Q: The target is nitrogen fixation protein NifQ from Pseudomonadota: MSSTAPISDSVTSCHCRLIGAAAHRNDAVESVLARIIASWAYGQSVLPEWLGLGELEFHRMLHHHFPIIQPQSLLGYDHAPMCENNEEMDDLRKLLLNNRSQRSRSEHWLVEILIYGCLGKDHLWQDLGLWSRPDLSKLMADHFTPLYELNSKNMKWKKFLYKRLCETEGIYTCRAPSCEACADYSVCFGPED

The starting nanobody, numbered sequentially along its chain, is: QVQLVESGGGLVQAGGSLRLSCAASGSILAFYSVGWYRQAPGKQRELVAAIDIILDLEYADSVKGRFTLSRDNAKNTVYLQMNSLKPEDTAVYYCNVERGKRYWGQGTQVTVSS

Predicted starting complex, target first:
């Protein structure tokens, strides 16, 4: 039902600092990254340590987009460790990479972040720490335009992405991206409902 | 799990060339940050060349203009072309791939004689 979330003063302040530190004024990818990073820094998403990029790529992303930000100002929250890459994540990665708008090479970092958001159990925009569903719609329209146009019925994004994976030859399971490999989802484990 | 196999090392005279190969299995190499590191006896392992996940290339200053990192996605293989080799390039060369976790090959010896 809700397409928005309350945003704390800490997150808003962090977002303002990130926007003020942006390397490329009016860059669509920096705008969406600033919201994701601000929420993540204060534990308001499911994204793991380093946004799921790993320490090296996280610092490269910060240097590229927000070069004057002090990284330690973002690292106070104790995030869960990154899970190990698996075949399901590689399938999703291939789908997203093949459907990039190619407006920014930073879309490669967005792909990784989106994958870890898809492992969460809630709506994708909430699990990414975005502030509303329209924020996610704009991210997809700007950076994954072919997928945005295909989701013409405004299906929930995790469900849509998983449906696309099932439609791709070589994908053998029709699991929602929010269903973990060892998840307690009855469809995934096959015991009685 | 990613498994990496390096090849192409050997003995070469100063000024010569070698091409190192790193073939990957168990995952799609194009989805990883990939690189080459080297370790000379008694020294720490150091970066030689890398391509990050946004496809930016990085080279150590000591090899710029002489070494070229490339990738063949169809063969799931990454290469290091090493030209104008110097005795200081003598080391064990390791292929590395990374997405969160780092994976290393067994290494291949490069020896440059003066």
């Amino acid at each position: 039902m809700s397409s928005t979330a309350p945003i704390s003063d800490s997150v808003t302040s962090c977002h303002c600092r990130l926007i003020g530190a942006a390397a490329h004024r009016n860059d669509a990818v920096e705008s969406v990254l600033a919201r994701i990073i601000a929420s993540w820094a204060y534990g308001q998403s499911v994204l793991p340590e380093w946004l799921g990029l790993g320490e090296l790529e996280f610092h490269r992303m910060l240097h590229h987009h927000f070069p004057i930000i002090q990284p330690q100002s973002l690292l106070g929250y104790d995030h869960a460790p990154m899970c190990e890459n698996n075949e399901e994540m590689d399938d999703l990665r291939k789908l997203l990479l093949n459907n990039r708008s190619q407006r920014s090479r930073s879309e490669h970092w967005l792909v990784e972040i989106l994958i870890y958001g898809c492992l969460g159990k809630d709506h994708l925009w909430q699990d990414l720490g975005l502030w509303s569903r329209p924020d996610l719609s704009k991210l997809m329209a700007d950076h994954f335009t072919p997928l945005y146009e295909l989701n013409s019925k405004n299906m929930k994004w995790k469900k849509f992405l998983y449906k696309r994976l099932c439609e791709t030859e070589g994908i053998y399971t029709c699991r929602a991206p929010s269903c973990e490999a060892c998840a307690d989802y009855s469809v995934c484990f096959g015991p009685e409902d | 799990q990613v498994q990496l196999v390096e090849s192409g090392g050997g003995l070469v005279q100063a000024g010569g060339s070698l091409r190192l190969s790193c073939a990957a299995s168990g995952s799609i190499l194009a989805f990883y940050s990939v690189g080459w590191y080297r370790q000379a006896p008694g020294k720490q392992r150091e970066l030689v060349a890398a391509i990050d996940i946004i496809l930016d290339l990085e080279y150590a200053d000591s090899v710029k203009g002489r070494f070229t990192l490339s990738r063949d996605n169809a063969k799931n293989t990454v290469y290091l072309q090493m030209n104008s080799l110097k005795p200081e390039d003598t080391a064990v060369y390791y292929c590395n791939v990374e997405r969160g976790k780092r994976y290393w090959g067994q290494g291949t010896q490069v020896t440059v004689s003066s």

A: The structures here are modeled, so every effect on binding is a prediction rather than a measurement.

Q: What does L55W+R99D do to the binder?

A: L55 makes a backbone hydrogen bond to target R105. R99 lies against target N85 and R93 and forms a salt bridge with E112. The mutant is predicted to bind far worse, with no reliable placement on the target. Putting a negative charge near E112 may be costly, but the two mutations cannot be separated.

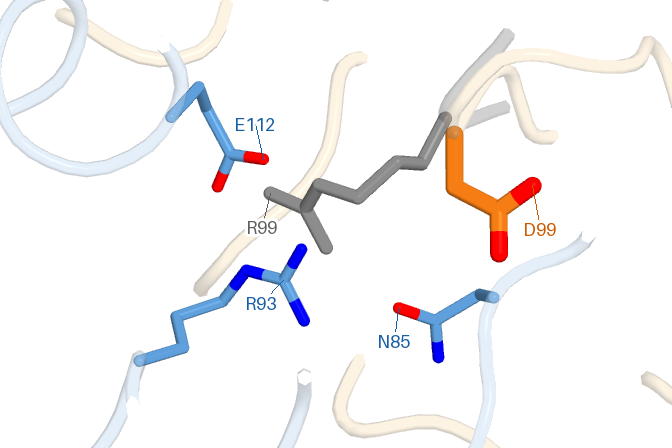
R99D beside target N85, R93 and E112, with the old side chain gray, the new one orange and target residues blue. Each close-up shows one of several predicted models, with close polar atoms joined by dashes; the text counts only contacts that most of the models share.

Q: What about I53L+R102K?

A: Binder I53 rests on target E57 and W109, with backbone hydrogen bonds to E57 and H108. R102 has no lasting contact. This pair comes out ahead in the prediction and becomes the best design so far. L53 retains all but the H108 bond, K102 has no steady partner, and binder I54 now reaches target H64. Leucine's different branching may seat the loop better.

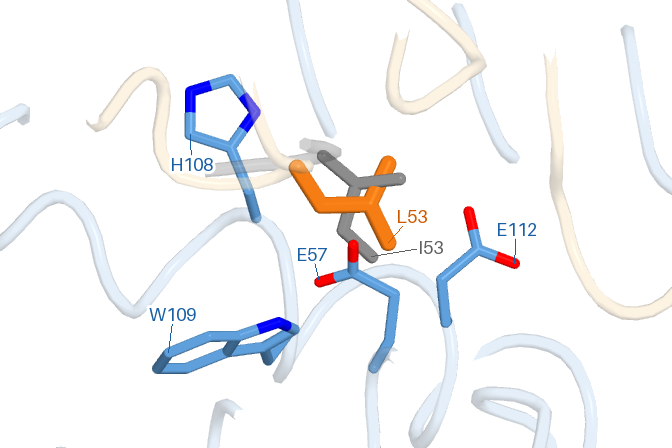
I53L with target E57, H108, W109 and E112.

Q: How does adding F31G+A50P+D52Y fare?

A: Binder F31 lies against target D90, R93, K94 and L97, while A50 grazes target R60 and D52 rests on it. The combination is predicted to be very harmful and is dropped. No convincing complex emerges. Losing the aromatic ring, constraining the backbone with proline or crowding position 52 could each contribute.

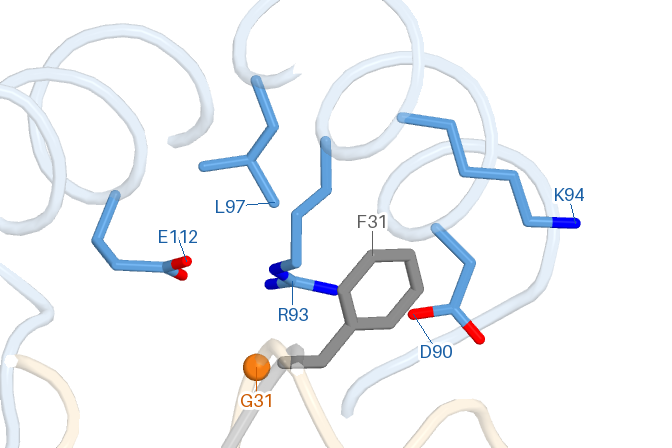
F31G with target D90, R93, K94, L97 and E112.

Q: And L55W+E58W?

A: In the best design so far, L55 only brushes target R105 and H108, and E58 brushes R60. The mutant is predicted to bind worse and is set aside. Both tryptophans press more fully on those same residues, but binder F31 loses target D90. Extra bulk may disturb the fit elsewhere.

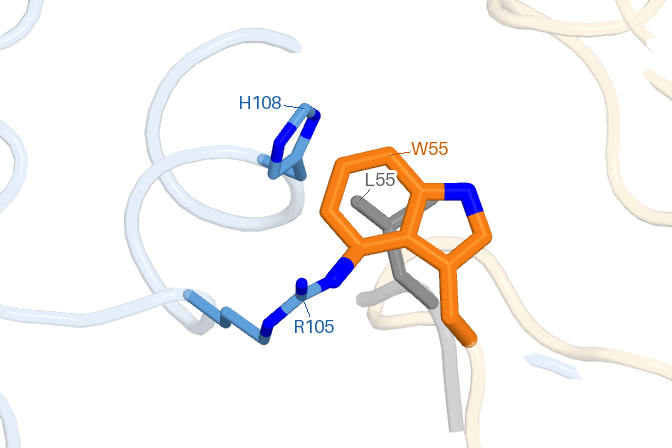
L55W with target R105 and H108.

Q: What happens with D52G+E58D+G100A?

A: Binder D52 rests on target R60, E58 grazes it, and G100 lightly touches target L53, G54 and M82. Together the mutations are predicted to be helpful, and all three carry forward. A100 settles against M82, binder G52 skims target E57 and R60, and D58 skims R60. Binder I54, D56 and R99 lose interactions with target H64, R105 and N85, respectively. Alanine's methyl group may suit methionine, and removing D52 may ease repulsion from E57, but neither effect is isolated.

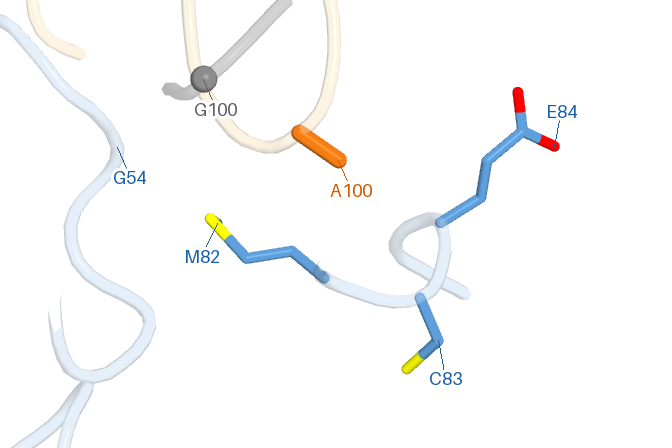
G100A with target G54, M82, C83 and E84.

Q: What comes of I54K+K101R?

A: Binder I54 sits against target R105 and W109, with a backbone hydrogen bond to R105. K101 forms a salt bridge with target E84. The mutant comes out far behind in the prediction, lacks a dependable pose and is discarded. Lysine brings positive charge near R105, and arginine changes the shape presented to E84, but this pair alone cannot show which matters.

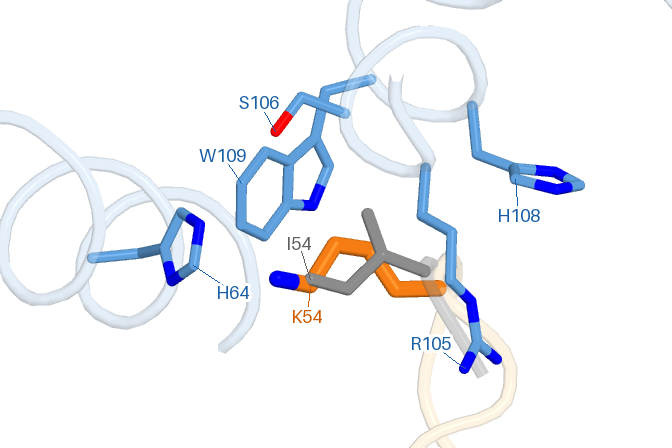
I54K with target H64, R105, S106, H108 and W109.

Q: And Y32N+I54K?

A: Binder Y32 just reaches target N85, and I54 again starts against R105 and W109. This mutant is predicted to bind better and becomes the best design so far. N32 hydrogen-bonds to the backbone of target L53, while K54 preserves isoleucine's contacts. Binder L53 gains target E112 and binder E98 gains G54 and E55, although F31 leaves target D90, R93 and K94. The smaller residue at 32 may let the binder resettle. Lysine is tolerated at 54 here, which casts suspicion on K101R in the previous mutant, unless K54 depends on N32.

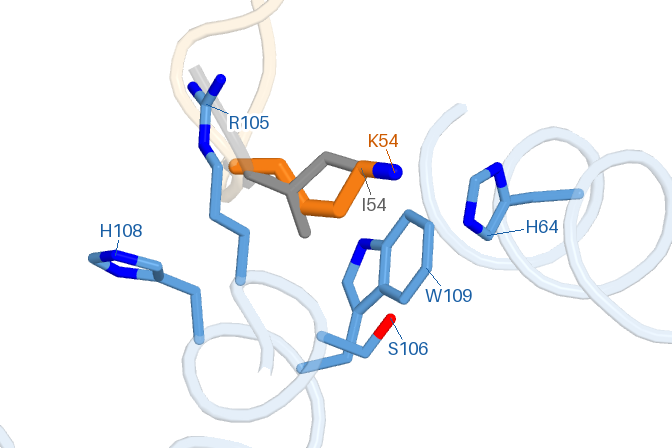
I54K among target H64, R105, S106, H108 and W109.

Q: How about I51L+A100L+K101G?

A: Binder I51 grazes target R60, A100 nestles against M82 and E84, and K101 pairs with E84. These mutations are predicted to be very harmful and are not kept. The binder's position becomes uncertain. Glycine cannot make the salt bridge, and leucine may be too large for position 100.

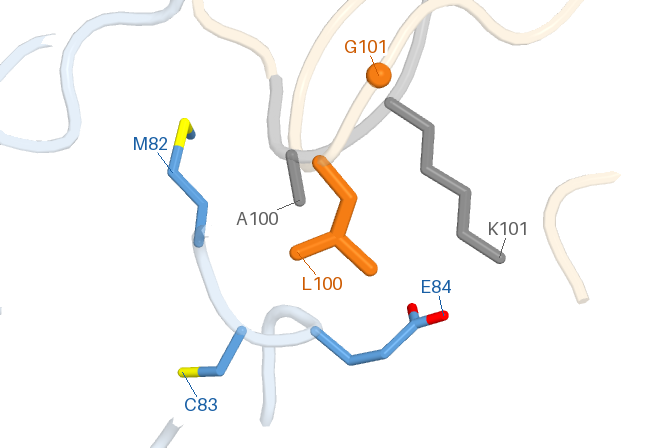
A100L+K101G with target M82, C83 and E84.

Q: What does L53K+L57G do?

A: Binder L53 contacts target E57, W109 and E112, with backbone hydrogen bonds to E57 and H108. Binder L57 has no steady partner. In the prediction the mutant falls far behind, with no trustworthy pose, so it is dropped. Despite the nearby acids, position 53 may need a hydrophobic side chain against W109. Glycine could also loosen the binder's backbone.

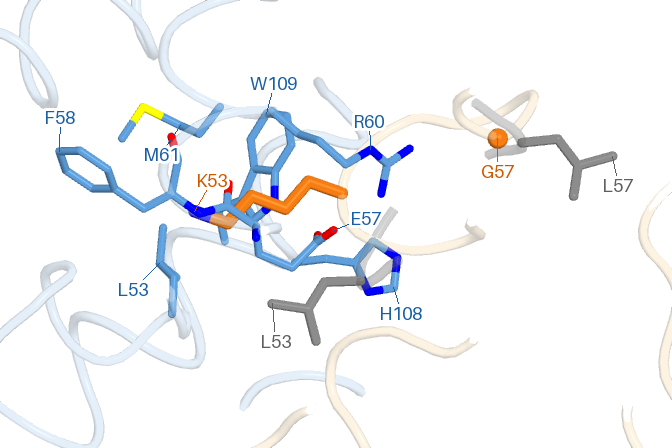
L53K+L57G laid onto the earlier design's pose, with target L53, E57, F58, R60, M61, H108 and W109.

Q: What about E98Y+A100R+K101H?

A: Binder E98 lies on target G54 and E55 and hydrogen-bonds to the backbone of E55 and L56. A100 touches target M82 and E84, and K101 bridges to E84. Predicted binding is far worse, and the best design so far stands. No clear arrangement emerges. The changes plausibly sacrifice the hydrogen bonds and salt bridge while crowding M82.

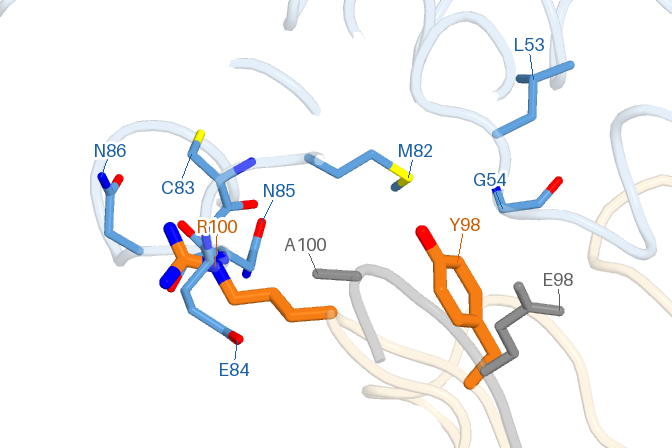
E98Y+A100R laid onto the earlier design's pose, with target L53, G54, M82, C83, E84, N85 and N86.

Q: How does K54I+A100S fare?

A: Binder K54 lies along target R105 and W109, and A100 against M82 and E84. The pair is predicted to be harmless but brings no clear gain, so it is not adopted. I54 keeps lysine's contacts, and S100 holds M82 but not E84. Binder S33 gains target E57, while D56 switches its salt bridge from target R60 to R105. Position 54 seems to accept either side chain, perhaps because both offer hydrocarbon to W109, and serine keeps 100 small.

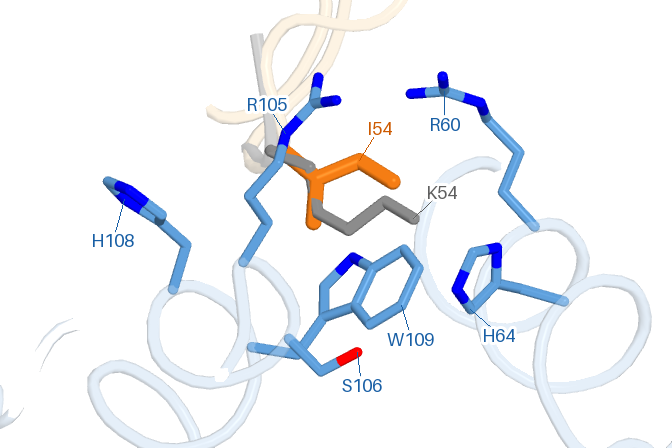
K54I with target R60, H64, R105, S106, H108 and W109.

Q: And G52S+L53Y+L57Q?

A: Binder G52 skims target E57 and R60, binder L53 sits against E57, W109 and E112, and L57 has no regular contact. The mutant is predicted to bind far worse and is rejected. With no credible pose, the cause is uncertain, though tyrosine may overfill leucine's space.

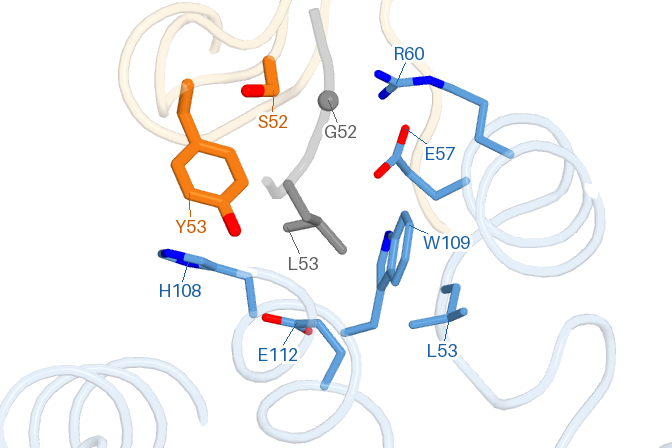
G52S+L53Y laid onto the earlier design's pose, with target L53, E57, R60, H108, W109 and E112.

Q: What happens with S33T+G52N?

A: Binder S33 lightly touches target L56 and E57, as binder G52 does E57 and R60. This pair comes out far behind in the prediction and is left out. The binder finds no settled placement. Both residues grow, so their light contacts may conceal a lack of room.

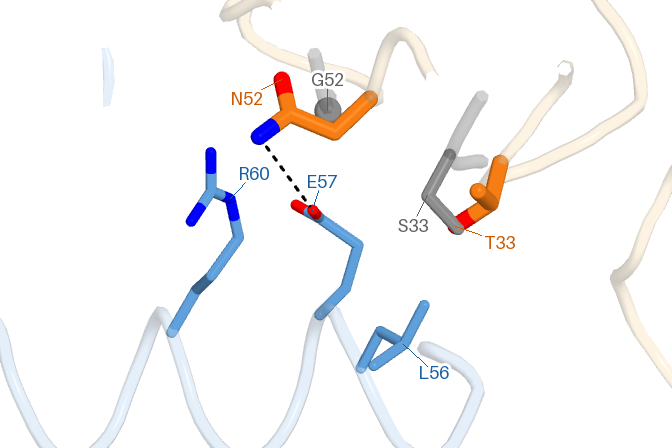
S33T+G52N with target L56, E57 and R60.

Q: What comes of G52W+E98L+A100W?

A: Binder G52 lies near target E57 and R60, E98 bonds to the backbone of E55 and L56, and A100 meets M82 and E84. The set is predicted to be very harmful, yields no reliable complex and is discarded. Leucine's side chain cannot replace glutamate's hydrogen bonds, and the tryptophans probably crowd sites suited to small residues.

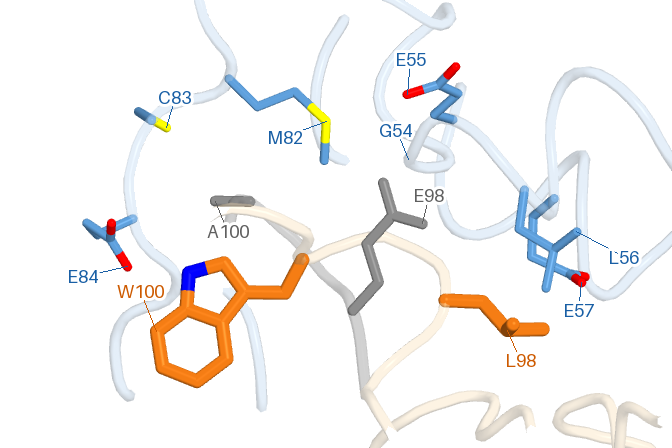
E98L+A100W laid onto the earlier design's pose, with target G54, E55, L56, E57, M82, C83 and E84.

Q: How about K54I+K102R?

A: Binder K54 contacts target R105 and W109, and K102 by now forms a salt bridge with target E55. The mutant is predicted to bind far worse and is not kept. I54 preserves the local contacts, but R102 has no stable partner. Binder E98 no longer rests on target G54 and E55, and D56 loses its bridge to R60, although R99 gains one to target E112. Since K54I is tolerated alongside A100S, K102R is the likelier cause, despite conserving the charge.

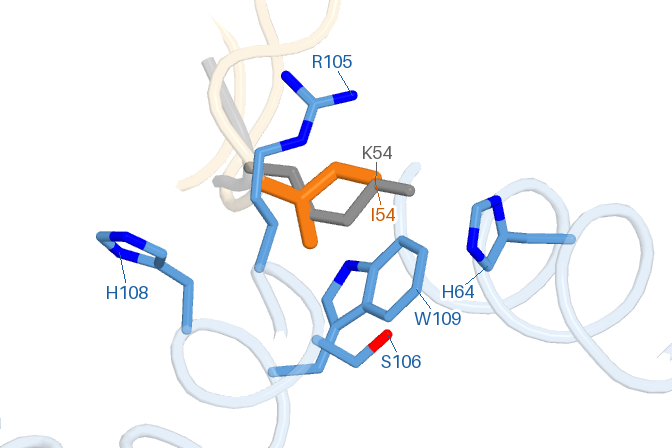
K54I with target H64, R105, S106, H108 and W109.

Q: Which design is best overall?

A: It carries Y32N+D52G+I53L+I54K+E58D+G100A+R102K and is predicted to bind far better than the start, with a confidently modeled interface: QVQLVESGGGLVQAGGSLRLSCAASGSILAFNSVGWYRQAPGKQRELVAAIGLKLDLDYADSVKGRFTLSRDNAKNTVYLQMNSLKPEDTAVYYCNVERAKKYWGQGTQVTVSS

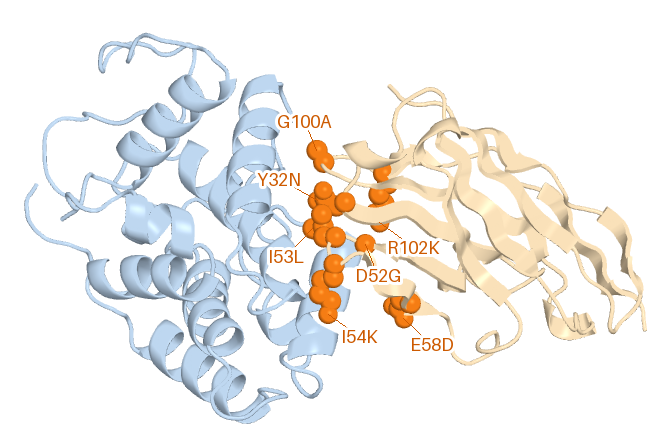
The whole final complex, with the target pale blue, the binder pale orange and side chains that differ from the start as orange spheres.

Q: What does this target want from a binder?

A: In CDR2, the predictions favor leucine at 53 against target W109, lysine or isoleucine at 54 along R105 and W109, and backbone hydrogen bonds to E57, H108 and R105. Aspartates at binder 56 and 58 complement target R60. In CDR1, asparagine at 32 offers a hydrogen bond to the target's backbone.

In CDR3, they favor glutamate at 98 for the backbone of target E55 and L56, arginine at 99 beside N85, a small residue at 100 against M82, and lysines at 101 and 102 for target E84 and E55.

They disfavor bulk at binder 52 and 100, lysine or tyrosine at 53, paired tryptophans at 55 and 58, and replacing the charged CDR3 residues, even lysine with arginine. Every mutant combines changes, so these preferences for single positions remain inferences.